# Reading an antibody interface on a MoaD/ThiS family protein

The surface covered here combines a hydrophobic patch of strands, a neighbouring stretch rich in aspartate, and the target's C-terminal tail. It belongs to a MoaD/ThiS family protein from Planctomycetia, and the binder is an antibody Fv. Every structure and binding outcome below is computed rather than measured.

Target: MINITVEFFGIPRQRTGEAEASVSLGNDQGTLAGLLHQLSRDFIDFGDTCVVDGQLDPLYIANRDGEEFLTDPASTLKDGDRILILSSDAGG

Starting design: VH: QVQLVQSGAEVKKPGASVKVSCKASGFTSTDDSIHWVRQAPGQRLEWMGWIYFEYNKAIYDAKFQGRVTITRDTSASTAYMELSSLRSEDTAVYYCARIESEIGTFAVWGQGTLVTVSS VL: DIVMTQSPDSLAVSLGERATINCKSSQSLYAKRHKKNLLAWYQQKPGQPPKLLIYWASTRASGVPDRFSGSGSGTDFTLTISSLQAEDVAVYYCKQDYQLHTFGGGTKVEIK

Binder residues carry H: for the heavy chain or L: for the light chain, while target residues have no prefix. Numbering is sequential along each chain. Each variant is built on and compared with the working design, the best one so far.

## 1. L:H34K + L:L100D

Does this pair of edits make the binder bind better?

Result: No, predicted binding is far worse. In the working design, L:H34 in CDR-L1 hydrogen-bonds to D57 and rests on L59, while L:L100 in CDR-L3 lies against I61 and F69. The variant cannot be placed reliably, so its contacts are unknown. Aspartate plausibly suits that hydrophobic patch poorly, though either edit could be responsible.

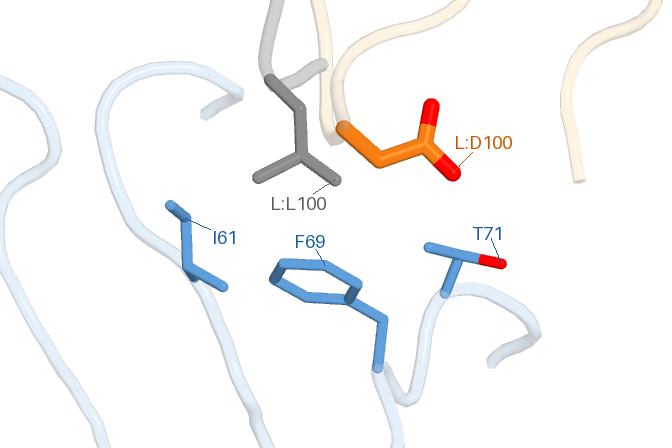
L:L100D near I61, F69 and T71, with the old side chain gray, the new one orange and target residues blue. The close-ups each come from a single predicted structure, whose polar contacts are dashed; the text counts only contacts that most of the models share.

## 2. L:Y98L + L:Q99A

Is this pair beneficial, detrimental or neutral?

Result: Strongly detrimental, by prediction. These CDR-L3 neighbours normally meet P58 and T71, respectively. With both side chains smaller, no trustworthy binding arrangement emerges, and their separate effects cannot be read.

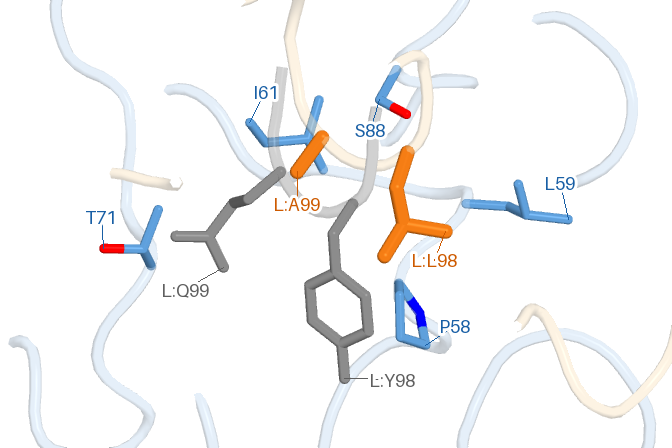
L:Y98L + L:Q99A near P58, L59 and T71.

## 3. L:H101F

Is this edit likely to hurt the interaction?

Result: No, it is predicted to help. Histidine and phenylalanine both merely graze S88 from CDR-L3, so the contacts do not explain the gain. A less polar ring may fit its surroundings better. L:H101F enters the working design.

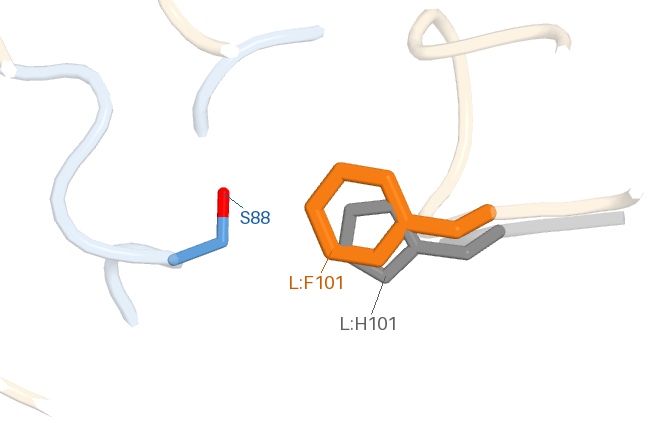
L:H101F beside S88.

## 4. L:R33I

Does this edit raise binding?

Result: It does not; it lowers predicted binding. L:R33 in CDR-L1 hydrogen-bonds to the backbone of D48, T49 and V51 and leans on T49 and V52. Isoleucine touches V52 and D57, but its side chain cannot donate hydrogen bonds. Losing those bonds, and a positive charge near acidic residues, probably explains the decline.

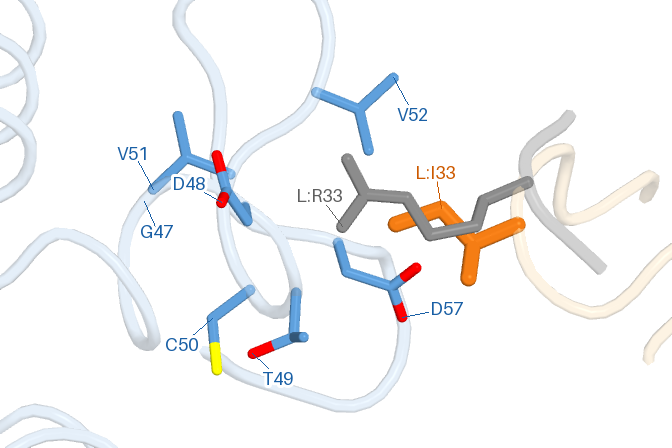
L:R33I near D48, T49, V51, V52 and D57.

## 5. H:D31E + L:F101N

Is this variant a gain or a loss?

Result: A loss, as modelled. H:D31 in CDR-H1 has no persistent contact, and the longer glutamate only brushes Q14, A90 and G91. Asparagine at L:101 gives up the ring's light touch on S88. Removing the ring may be the cost, but the edits are not separated.

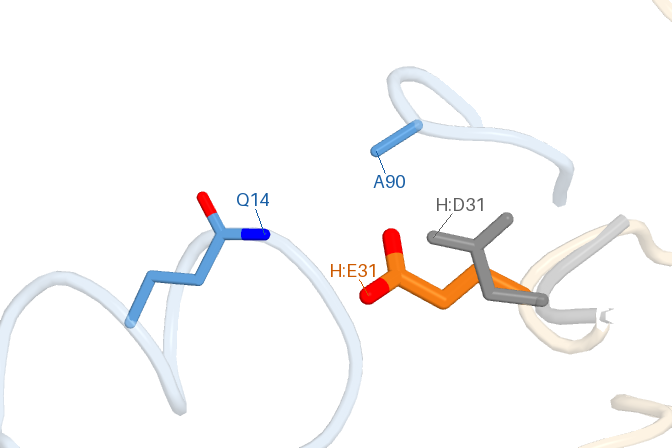
H:D31E near Q14 and A90.

## 6. H:Y55F + L:L38R

Would this variant hurt the binder's grip?

Result: Yes, the predicted grip is much weaker. Phenylalanine at H:55 in CDR-H2 keeps the tyrosine's packing on F9 and R13. In CDR-L1, L:L38 skims P58 and L59, whereas arginine presses on L59. The contacts say little about so large a drop, though a charge against hydrophobic L59 could be costly.

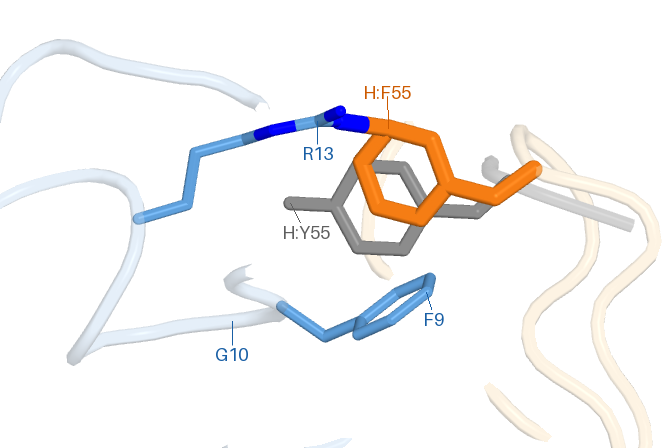
H:Y55F near F9, G10 and R13.

## 7. H:Y52F + H:I99G

Do these edits make the binder bind better?

Result: No, computed binding falls sharply. H:Y52 in CDR-H2 sits on F9 and L86 and hydrogen-bonds to the S87 backbone. Phenylalanine lacks the hydroxyl and retains only F9. In CDR-H3, glycine reduces the packing of H:I99 on D89 to a faint touch. Both edits loosen contact with the tail, and either may matter.

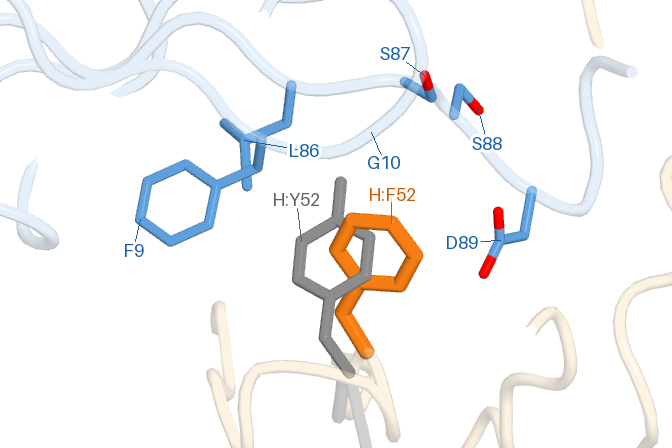
H:Y52F near F9, L86 and S87.

## 8. L:H34W + L:Y98T

Which label fits this pair: beneficial, detrimental or neutral?

Result: Detrimental, in the prediction. Tryptophan keeps the D57 hydrogen bond and the L59 contact but no longer packs on D57, while threonine still meets P58. Elsewhere, H:S33 and H:H35 gain hydrogen bonds to the S88 backbone. With so much retained or gained, the contacts leave the loss unexplained.

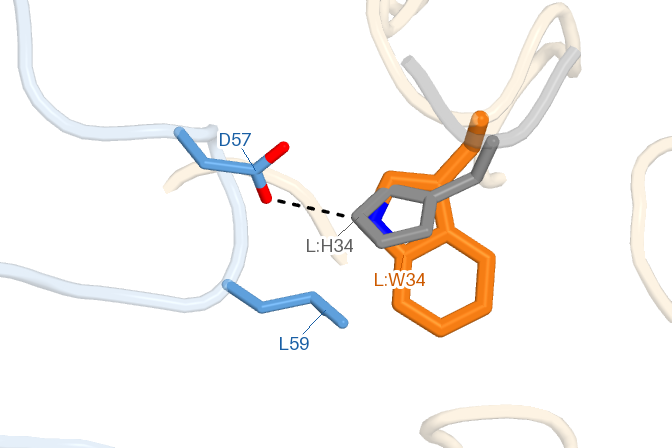
L:H34W beside D57 and L59.

## 9. H:Y55N + H:S101V

Are these edits likely to hurt the interaction?

Result: Yes, they are predicted to hurt it. Asparagine at H:55 reaches F9 but loses R13, perhaps because it lacks the ring's breadth. In CDR-H3, H:S101 lightly touches D89 and G91, while valine settles against G92. A new salt bridge from L:R33 to D57 does not rescue the variant.

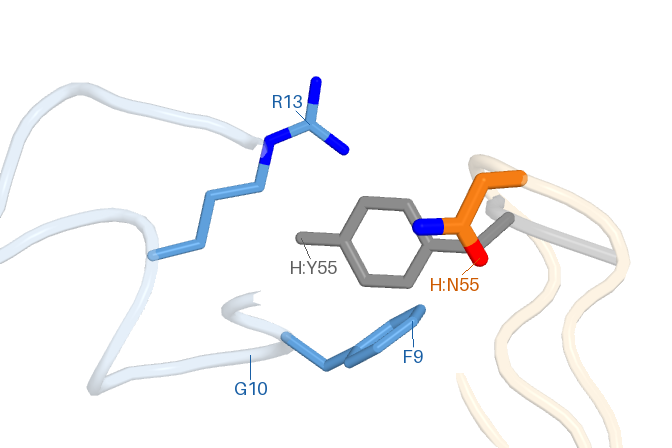
H:Y55N near F9, G10 and R13.

## 10. H:D32G + H:S33N

Does this pair raise binding?

Result: It does, according to the prediction. Neither CDR-H1 residue holds a steady contact in the working design, although H:S33 bonds to D89 in the starting one. Asparagine now hydrogen-bonds to the S88 backbone and lies against D89 and A90, and glycine grazes A90. H:H35 also gains a bond to the S88 backbone, and H:W50 packs on S88.

The longer amide seems suited to the tail's backbone, and glycine may help the loop adjust, but neither is tested alone. Both edits are carried forward.

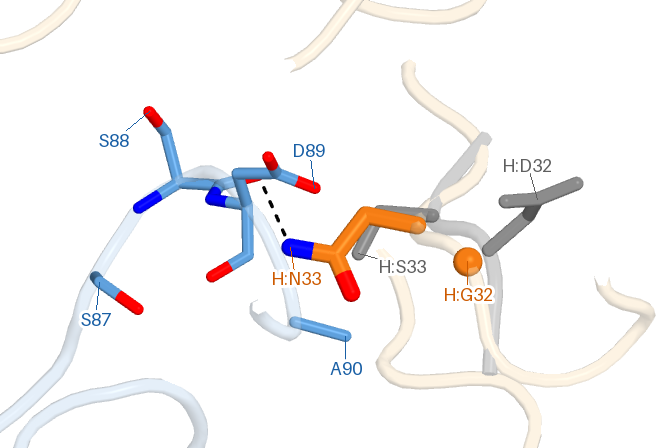
H:D32G + H:S33N near S88, D89 and A90.

## 11. H:E100D

Would you call this variant a gain or a loss?

Result: Seemingly neither; predicted binding is about level. This CDR-H3 position makes no lasting target contact with either acid, so shortening it plausibly changes little. The working design keeps H:E100.

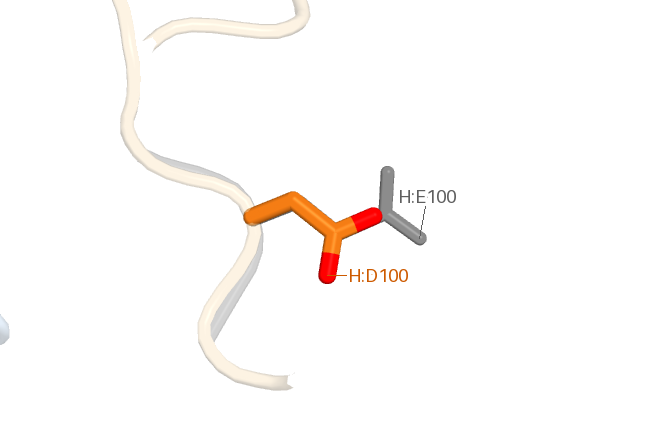
H:E100D, with no target residue close enough to draw.

## 12. H:G104H + L:A61Q

Would this variant weaken the binder's grip?

Result: No, it is expected to improve it. Glycine at H:104 in CDR-H3 makes no steady contact, whereas histidine lays a ring against L59. L:61 in CDR-L2 stays off the interface with either residue. The added packing is the likelier cause, although the edits are not tested apart. Both join the working design.

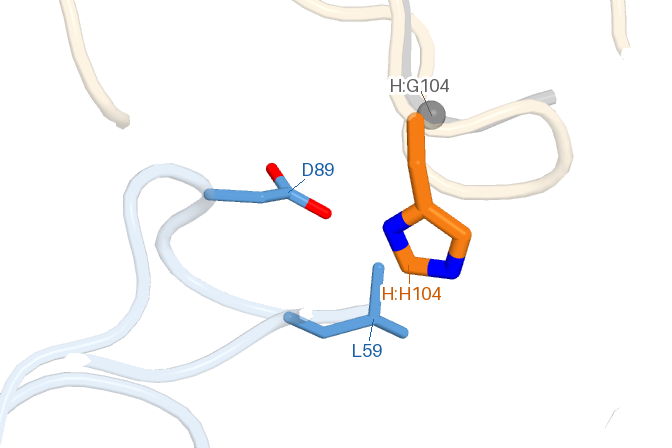
H:G104H near L59 and D89.

## 13. H:W50G

Does this edit make the binder bind better?

Result: No, modelled binding is far worse. H:W50 in CDR-H2 covers L86 and S88, and glycine holds neither. H:N33 and H:H35 also lose their bonds to the S88 backbone, while H:Y52 picks up a bond there and packing on A90. The tryptophan apparently helps position the tail for its neighbours.

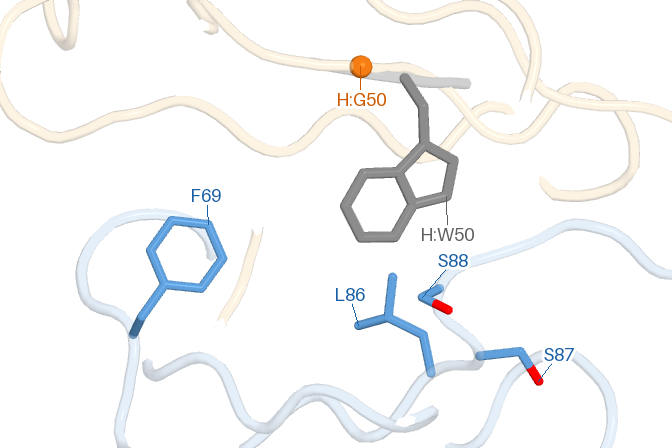
H:W50G near F69, L86, S87 and S88.

## 14. L:Y98S

Is this edit beneficial, detrimental or neutral?

Result: Neutral, as computed. Serine only brushes P58, but L:A31 and L:Q99 now pack on that proline. L:Q99 also forms a backbone-to-backbone hydrogen bond with P58 while leaving T71. Neighbours seem to compensate, so losing this ring alone may not explain variants 2 and 8. The working design keeps L:Y98.

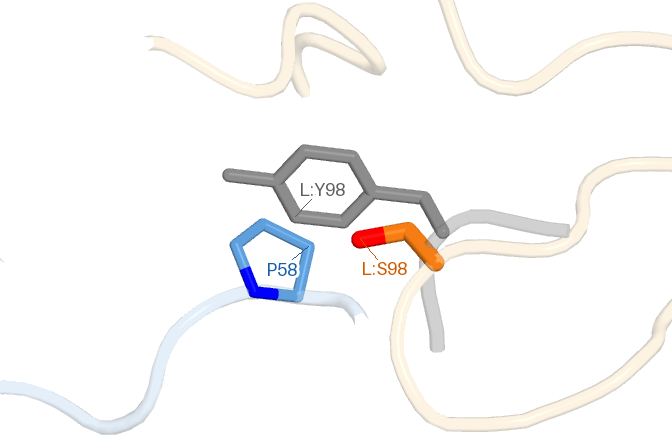
L:Y98S beside P58.

## 15. H:W50V + L:F101Y

Is this pair likely to hurt the interaction?

Result: Yes, predicted binding drops. Valine, like glycine, loses L86 and S88. H:N33 and H:H35 again let go of the S88 backbone, and H:N33 leaves A90. Tyrosine at L:101 trades packing on S88 for a hydrogen bond to its backbone, and H:Y55 bonds to the G10 backbone. These gains apparently cannot replace the large ring at H:50.

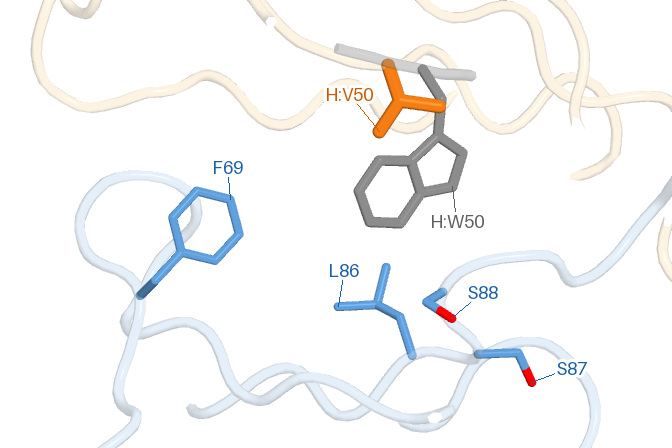
H:W50V near F69, L86, S87 and S88.

## What this target wants from a binder

The best design is variant 12, carrying H:D32G + H:S33N + H:G104H + L:A61Q + L:H101F. Its predicted binding is far better than that of the starting design, and its interface is modelled with confidence.

Final design: VH: QVQLVQSGAEVKKPGASVKVSCKASGFTSTDGNIHWVRQAPGQRLEWMGWIYFEYNKAIYDAKFQGRVTITRDTSASTAYMELSSLRSEDTAVYYCARIESEIHTFAVWGQGTLVTVSS VL: DIVMTQSPDSLAVSLGERATINCKSSQSLYAKRHKKNLLAWYQQKPGQPPKLLIYWASTRQSGVPDRFSGSGSGTDFTLTISSLQAEDVAVYYCKQDYQLFTFGGGTKVEIK

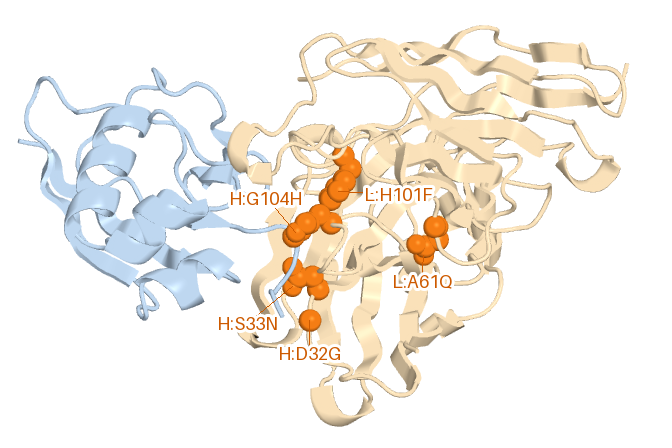
The whole final complex, with the target pale blue, the binder pale orange and side chains that differ from the start as orange spheres.

On the strand patch, the predictions favor aromatic and hydrophobic cover: H:W50 on L86, H:Y52 and H:Y55 on F9, H:I59 on F69 and L86, and L:L100 on I61 and F69. Along the tail, they favor hydrogen bonds from H:Y52 to the S87 backbone and from H:N33 and H:H35 to the S88 backbone, with packing from H:I99 and L:F101.

At the acidic stretch, the favored design offers positive charges and hydrogen-bonding groups: L:K32 for D53, L:R33 for the D48 and T49 backbone, and L:H34 for D57. The ring of H:H104 covers nearby L59.

Single edits give the clearest support for H:W50, L:R33 and L:F101, while H:100 tolerates aspartate and L:98 tolerates serine. The predictions argue against shrinking H:W50 or making L:R33 hydrophobic. Paired edits suggest, less firmly, avoiding charges at L:38 and L:100 and preserving the H:Y52 hydroxyl and the bulk of H:I99.